Biochemist: How does a nanobody grip a surface that mixes charged side chains, greasy patches and exposed backbone? Any polar group it buries gives up water and needs a new partner. Our target is a DUF3291 domain-containing protein from Stappiaceae.

Target sequence: MARYHVSVTGLRLKSWFHVVLFWRHAMPSYNQAREAEGNVLTDVLKREGVHHTLTVWESETAMKRFLYRGAHRKAIKTFPRIATGTTWSYGSDEIPSWPEALAQLEKHGRTYTAPG

Starting nanobody: QVQLVESGGGVVQTGDSLMLSCTVSGHTFSTDVAGWFRQTPRKQREFVAAITNNGRVTIYGNSVKGRFTVSRDNAKNMVYLRMNSLKPEDTAVYFCAVTVLGIYSARYPDGYNYWGQGTQVTVSS

The two are predicted to dock like this:
């Protein structure tokens, strides 16, 4: 088993006027992840119009507990309506840098859909 | 409403160690990334170190890596910078700062909303 479970996501807003609604959900979700049990790291990066999120977890189970609760649960219902993008998660023995995480997303990313 | 107060600065000799402390008052410290910066009169503010809110990840500027250690005590609302093997080029005013941004963005001064007043560290040759 890998030491860490990594999740990296990139979302592009469908239109600029979605920015307020995006942040109404994104900011509470970011705070939830940073405070979640088992979270090792939560970081964000905006690059070329894409809102990227990087989270690193002690286990996949810890990440899944975060995904289905609180503000993030509400965000996953809203984001597909206002954004498109990709997501990827993978096991890693080291905490990735942004270039490493973005390379993983570019190579393996799947179309963002609400987790079931 | 967030206030940051640095302490522990002073005059030391090359090769000495020194520990800086930063007391953070305000309700959000335990959720913030904390960073240390330094500045000399003729240079831009230089990134020194940062530590995540949960203390699990630290990053350092290239000029201090291996010599400085950042740590935090969330119960006491404190962030620390232990400086070993001090050199004359480490002479600067040292500032602590906090941000809600992630650790990798914490290398840049523009990402911080709250700053201390600074403490002077002077390293004699």
């Amino acid at each position: 088993m890998a030491r860490y479970h990594v999740s990296v996501t990139g979302l592009r807003l469908k239109s600029w006027f979605h920015v307020v609604l995006f942040w109404r959900h994104a900011m509470p979700s970011y705070n939830q992840a940073r405070e979640a049990e088992g979270n090792v790291l939560t970081d964000v990066l905006k690059r070329e119009g894409v809102h990227h999120t990087l989270t690193v977890w002690e286990s996949e189970t810890a990440m899944k507990r975060f995904l289905y609760r609180g503000a993030h649960r509400k965000a996953i219902k809203t984001f597909p309506r206002i954004a498109t993008g990709t997501t990827w998660s993978y096991g890693s023995d080291e905490i990735p840098s942004w270039p490493e995480a973005l390379a993983q997303l570019e190579k393996h990313g799947r179309t963002y859909t609400a987790p079931g | 409403q967030v206030q940051l107060v640095e302490s522990g600065g002073g005059v030391v000799q090359t090769g000495d160690s020194l520990m800086l402390s930063c007391t953070v008052s305000g309700h959000t410290f335990s959720t913030d990334v904390a960073g240390w910066f330094r500045q000399t009169p003729r240079k831009q503010r230089e990134f020194v170190a940062a530590i995540t809110n949960n203390g699990r990840v630290t990053i350092y500027g290239n000029s201090v890596k291996g010599r400085f250690t950042v740590s935090r005590d969330n119960a006491k609302n404190m962030v620390y910078l232990r400086m070993n093997s001090l050199k004359p080029e480490d002479t600067a005013v040292y500032f602590c700062a906090v941000t809600v941004l992630g650790i990798y963005s914490a290398r840049y001064p523009d990402g911080y909303n709250y700053w201390g007043q600074g403490t002077q560290v002077t390293v004699s040759s």

Structural biologist: All the structures and binding effects here come from computation, not measurement. Numbering runs sequentially along each chain, without an antibody scheme. In the starting model, the binder's CDR1 meets the target's helical R34 and E35. CDR2 lies against target V40, L41 and E58, while CDR3 reaches target Y30, D43 and W98. Each candidate makes its swaps in the current lead, the best binder so far.

Biochemist: Take T31R with R56T. In CDR1, T31 hydrogen-bonds through its backbone to target R34 and rests against E35. In CDR2, R56 lies on target V40 and forms a salt bridge with E58. Can the pair be regarded as beneficial?

Structural biologist: No, it is predicted to be very detrimental. No reliable pose emerges. Losing the salt bridge is a plausible cause, but the swaps aren't separated.

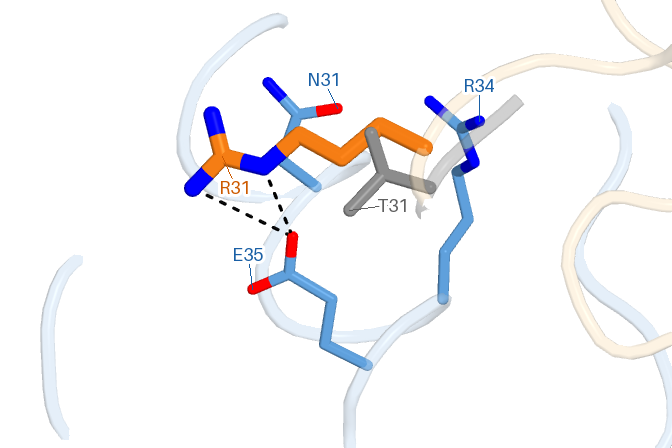
T31R beside target N31, R34 and E35, with the old side chain gray, the new one orange and target residues blue. Only one of the repeated predictions is pictured each time, with dashes for its possible hydrogen bonds; the discussion ignores those that don't recur across predictions.

Biochemist: What about T31S with V33T, a CDR1 position with no steady target contact? Worth it?

Structural biologist: Probably, yes. A gain in binding is predicted, and this becomes the current lead. S31 keeps the backbone bond and adds a hydrogen bond to target E35. T33 and the backbone of binder V100 both bond to target R34. Small hydroxyl groups seem to suit this charged helix, though neither swap can take sole credit.

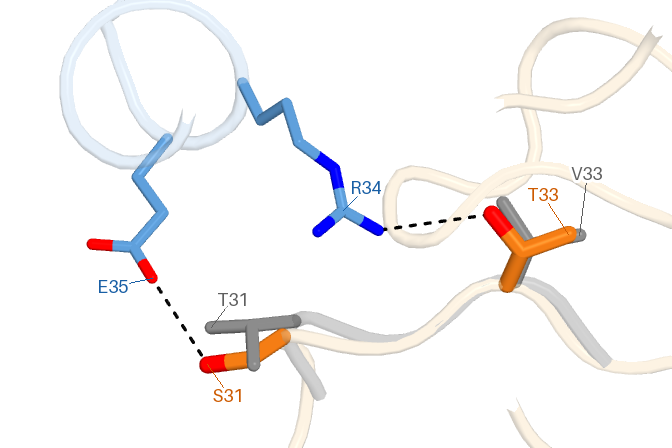
T31S and V33T with target R34 and E35.

Biochemist: S31G removes that hydroxyl from target E35, and comes with R56T at the salt bridge to target E58. Does this variant enhance binding?

Structural biologist: No, predicted binding drops sharply, with no dependable pose. Both candidates containing R56T fare this way, which suggests the arginine matters, although each also alters position 31.

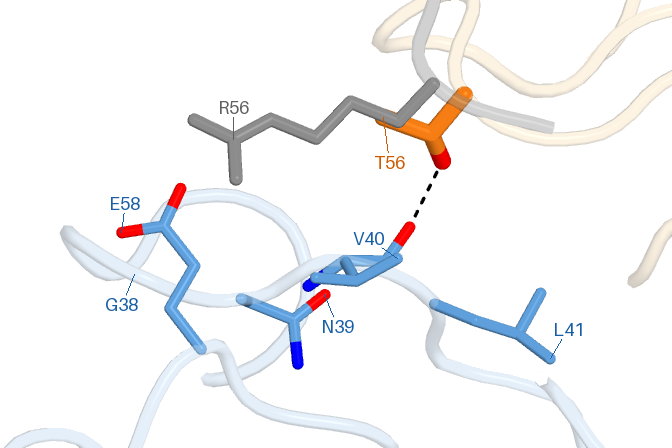
R56T with target G38, N39, V40, L41 and E58.

Biochemist: In CDR3, V100 bonds through its backbone to target Y30 and R34. Does V100T improve complementarity?

Structural biologist: Yes, modelled binding improves, and the swap is carried forward. Both backbone bonds persist, and binder Y104 now touches target L41. Threonine keeps valine's branched shape while adding polarity, which may suit the neighbourhood of an arginine.

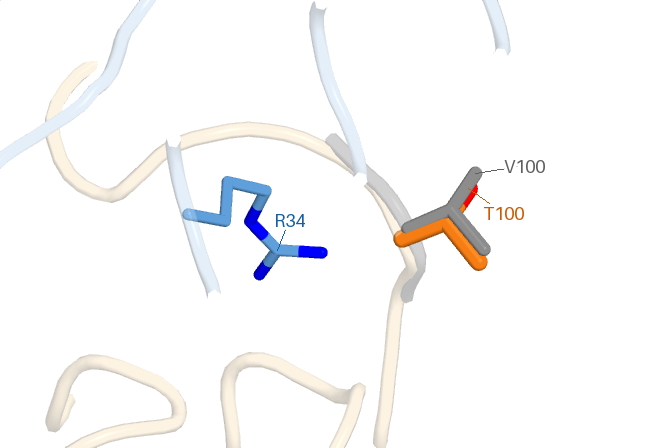
V100T beside target R34.

Biochemist: T33 and T100 both hydrogen-bond to target R34. With T33D and T100D, does the binder still hold on as well?

Structural biologist: No, it is expected to hold on far less well, and it finds no convincing pose. Acids near an arginine sound attractive, but carboxylates are costly to strip of water and may not be placed to repay that.

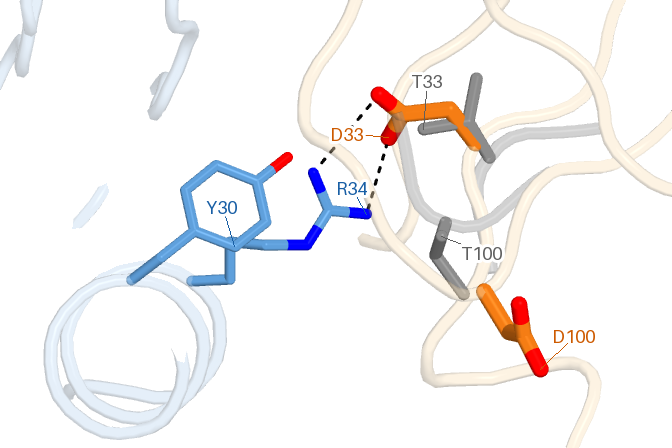
T33D and T100D with target Y30 and R34.

Biochemist: Would T100D alone, where the backbone meets target Y30 and R34, be a step backward?

Structural biologist: Yes, computed binding worsens greatly. The backbone bonds survive, but binder N53, V57 and Y104 lose their packing against target R34, V40 and L41, respectively. I infer that this position prefers a neutral, branched residue such as valine or threonine.

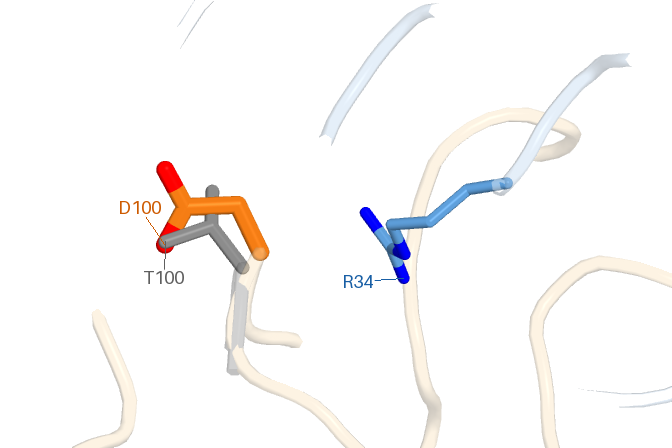
T100D beside target R34.

Biochemist: Consider D32K with G102L. D32 in CDR1 only grazes target R34, and G102 in CDR3 makes a backbone bond to target Y30. Are these beneficial?

Structural biologist: No, they are predicted to be strongly detrimental, leaving no trustworthy pose. Lysine might repel target R34, or leucine might crowd a spot where glycine lets the loop come close.

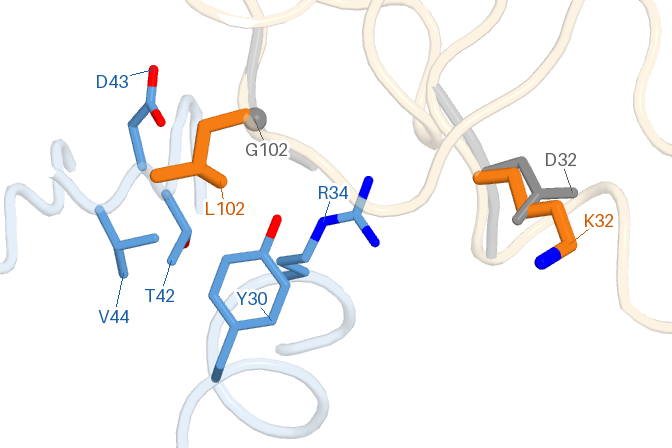
G102L and D32K laid onto the earlier design's pose, with target Y30, R34, T42, D43 and V44.

Biochemist: I'm thinking about S31F, replacing the serine that bonds to target R34 and E35. Worth it?

Structural biologist: Probably not; binding is predicted to fall. The backbone bond to R34 remains, but the ring merely rests against E35. A nonpolar face is probably a poorer partner for glutamate than a hydroxyl.

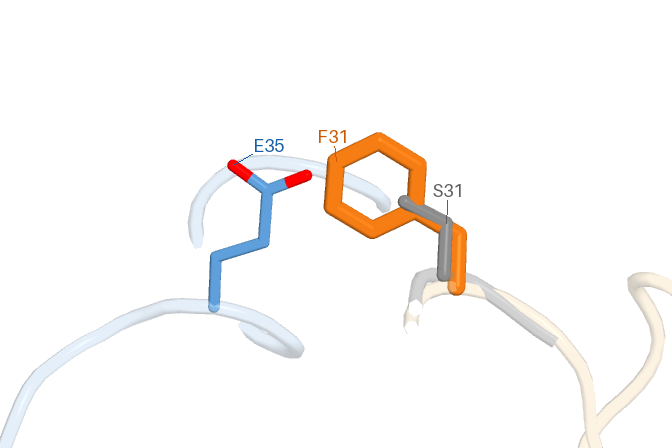
S31F beside target E35.

Biochemist: T52 in CDR2 has no steady contact with the target. Does T52N enhance binding?

Structural biologist: Yes, in the prediction it does, giving a new lead. N52 hydrogen-bonds to the backbone of target V40, its amide apparently reaching where threonine cannot. That seems to outweigh losing binder T33's bond to target R34 and the packing of binder N53 and V57 against target R34 and V40.

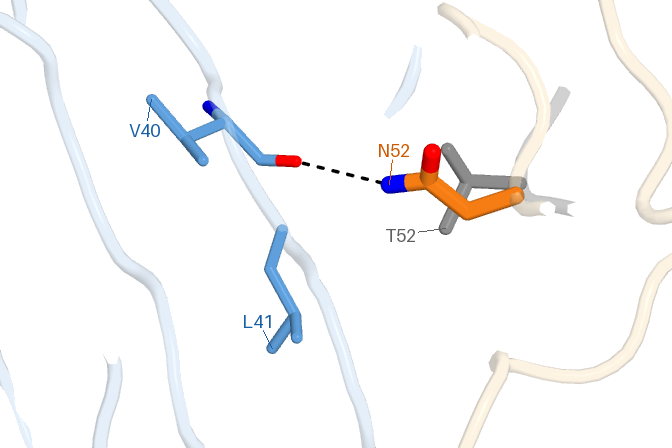
T52N with target V40 and L41.

Biochemist: Does D32E, at that glancing contact with target R34, improve complementarity?

Structural biologist: No, predicted binding is essentially unchanged, so the lead keeps D32. Glutamate also just brushes R34, and its extra length appears to buy nothing.

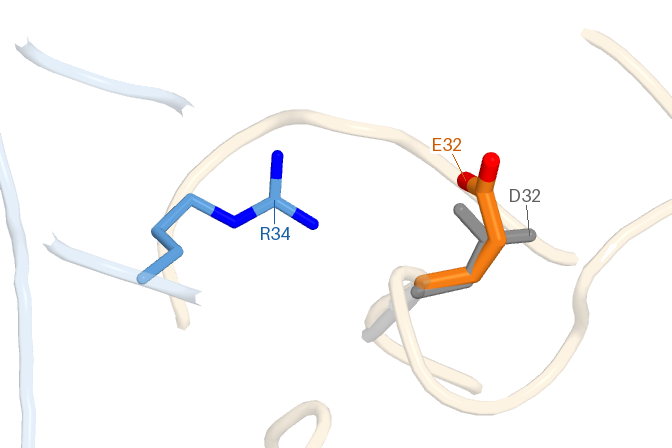
D32E beside target R34.

Biochemist: S105 in CDR3 lightly touches target D43 and V44. Does the S105R variant hold on as well as before?

Structural biologist: No, it is modelled as holding on much less well. The arginine finds no steady partner, despite the nearby aspartate. The contacts don't explain so large a drop.

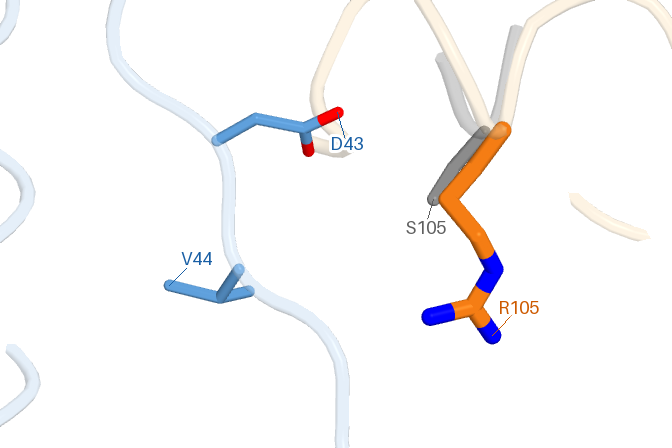
S105R with target D43 and V44.

Biochemist: Now S31T, at the hydrogen bond to target E35, with Y104W. In CDR3, Y104 lies against target L41, D43, S97 and W98, and hydrogen-bonds to D43 and the backbone of P96. A step backward?

Structural biologist: Yes, predicted binding worsens. W104 keeps those contacts and adds packing against P96, while binder R56 gains a bond to target N39's backbone. But T31 no longer bonds to E35, and binder G102 lets go of target Y30. Either swap could be responsible.

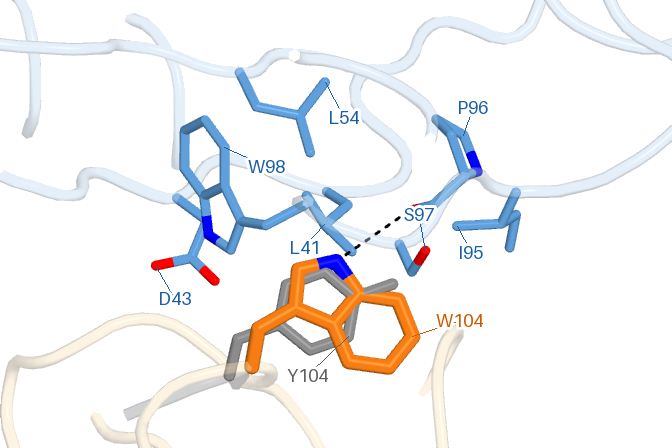
Y104W with target L41, D43, L54, I95, P96, S97 and W98.

Biochemist: Can Y104M, alone at that same well-connected position, be regarded as beneficial?

Structural biologist: No, the predicted loss is large. Methionine retains the backbone bond to target D43 and touches D43 and W98, but loses L41, S97 and the bond to P96. The patch seems to want a broad ring bearing a hydrogen-bond donor.

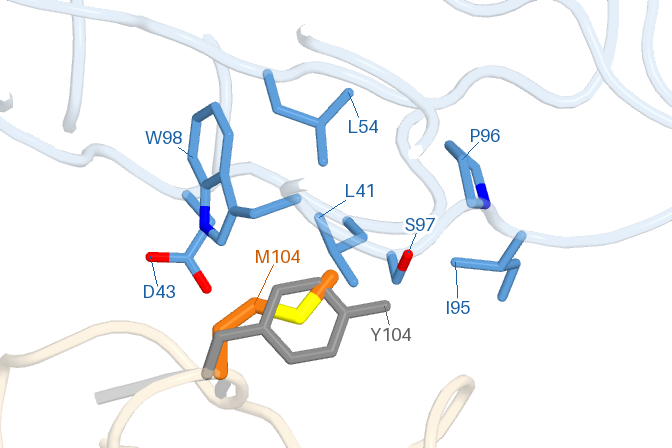
Y104M with target L41, D43, L54, I95, P96, S97 and W98.

Biochemist: V57 in CDR2 sits against target L41, and S105 skims target D43 and V44. Is V57A with S105A worth it?

Structural biologist: Probably not; binding is predicted to fall steeply. A57 still touches L41, but A105 has no steady contact. Binder N53 and R56 gain contacts, while binder S31, G102 and Y104 lose theirs with target E35, Y30 and L41. Trimming these side chains may shift the whole fit, though I can't divide the blame.

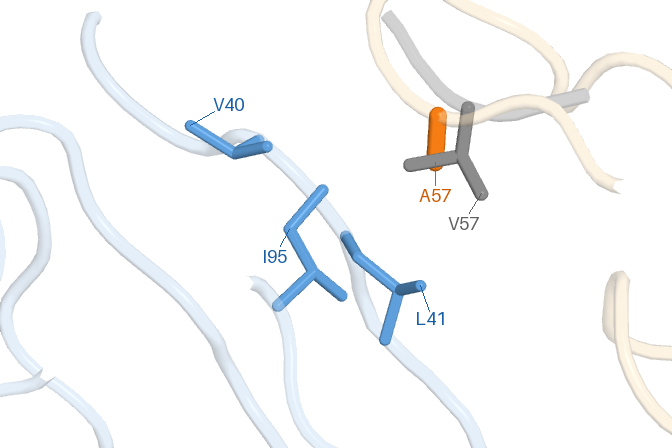
V57A with target V40, L41 and I95.

Biochemist: In CDR3, I103 packs against target L41 and makes a backbone bond to D43, while Y112 has no steady contact. Does I103F with Y112I enhance binding?

Structural biologist: Yes, it is predicted to, and both swaps join the lead. F103 keeps the bond and covers both L41 and D43; I112 remains out of contact. Binder V57 moves from target L41 to V40 and I95, while binder T100 and G102 lose their bonds to target Y30. The ring may cover the strand better, but an indirect effect of Y112I remains possible.

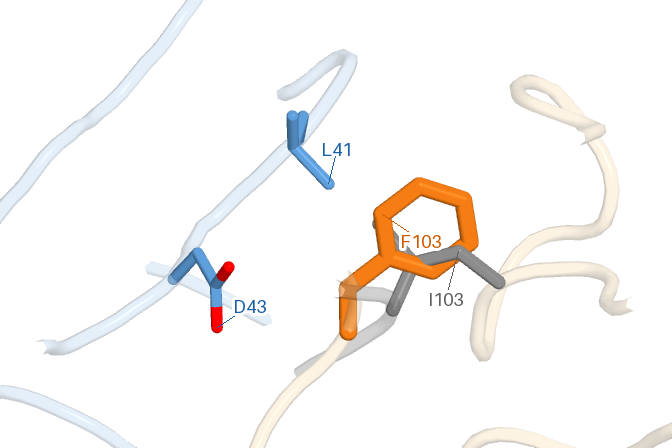
I103F with target L41 and D43.

Biochemist: In CDR2, N54 bonds to the backbone of target N39 and V40, and V57 now contacts target V40 and I95. Does N54H with V57K improve complementarity?

Structural biologist: No, computed binding is far worse, without a credible pose. Histidine may not reproduce the amide's bonds, and lysine would bring charge to a greasy patch.

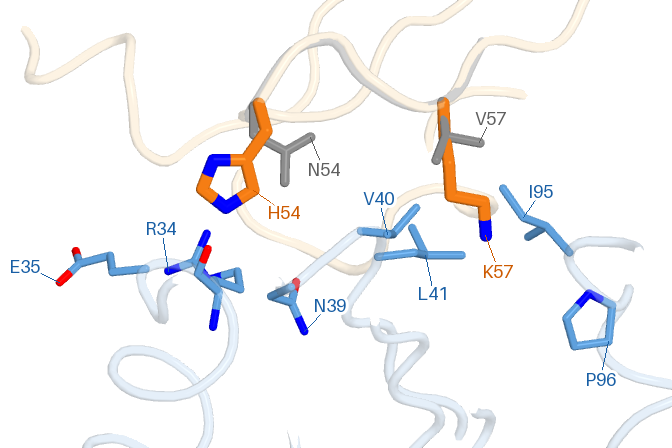
V57K and N54H laid onto the earlier design's pose, with target R34, E35, N39, V40, L41, I95 and P96.

Biochemist: D32 still grazes target R34, while N52 bonds to target V40's backbone and touches L41. Does D32G with N52Q hold on as well?

Structural biologist: No, the predicted hold is much weaker, and the pose is uncertain. Glutamine may overshoot the backbone partner, or glycine may loosen CDR1.

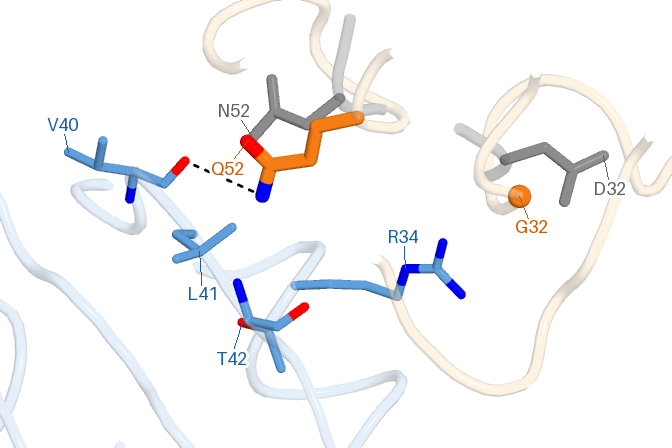
N52Q and D32G with target R34, V40, L41 and T42.

Biochemist: Would N52R, at that same V40 bond, be a step backward together with Y104S? The tyrosine currently bonds to target D43 and P96 and lies against S97 and W98.

Structural biologist: Yes, a large one by prediction, with no reliable pose. Arginine may be too long for the asparagine's place, and serine lacks the ring's surface. Either could suffice.

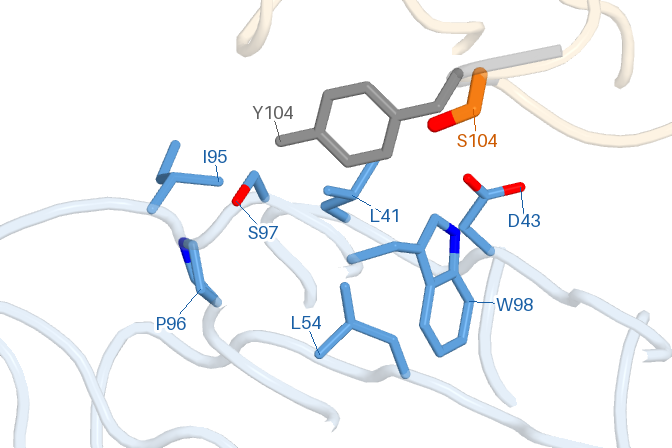
Y104S laid onto the earlier design's pose, with target L41, D43, L54, I95, P96, S97 and W98.

Biochemist: Which design comes out best overall?

Structural biologist: The one carrying T31S, V33T, T52N, V100T, I103F and Y112I. It has a confidently modelled interface and is predicted to bind far better than the start.

Final nanobody: QVQLVESGGGVVQTGDSLMLSCTVSGHTFSSDTAGWFRQTPRKQREFVAAINNNGRVTIYGNSVKGRFTVSRDNAKNMVYLRMNSLKPEDTAVYFCAVTTLGFYSARYPDGINYWGQGTQVTVSS

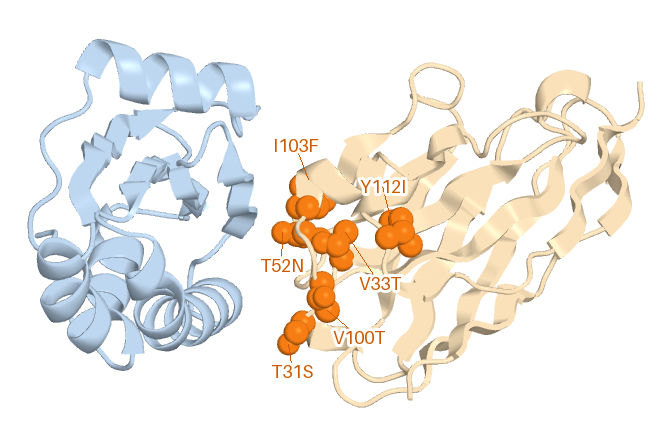
The final complex, with the target pale blue, the binder pale orange and side chains that differ from the start as orange spheres.

Biochemist: So what does this target want from a binder?

Structural biologist: The predictions favor short amides in CDR2, where N52, N53 and N54 bond to the target's backbone between R34 and V40. Beside them, binder R56 supplies a positive charge for target E58, and V57 a nonpolar surface for target V40 and I95. In CDR3 they favor aromatics, with F103 over target L41 and D43, and Y104 against S97 and W98 while bonding to P96. Near the charged helix, they favor small, neutral hydroxyl residues at binder positions 31, 33 and 100, although only S31's backbone bond to target R34 features in the final interface. Several of these preferences rest on paired swaps. The clearest things to avoid, each seen alone, are phenylalanine at binder position 31, aspartate at 100, methionine in place of the ring at 104, and arginine at 105.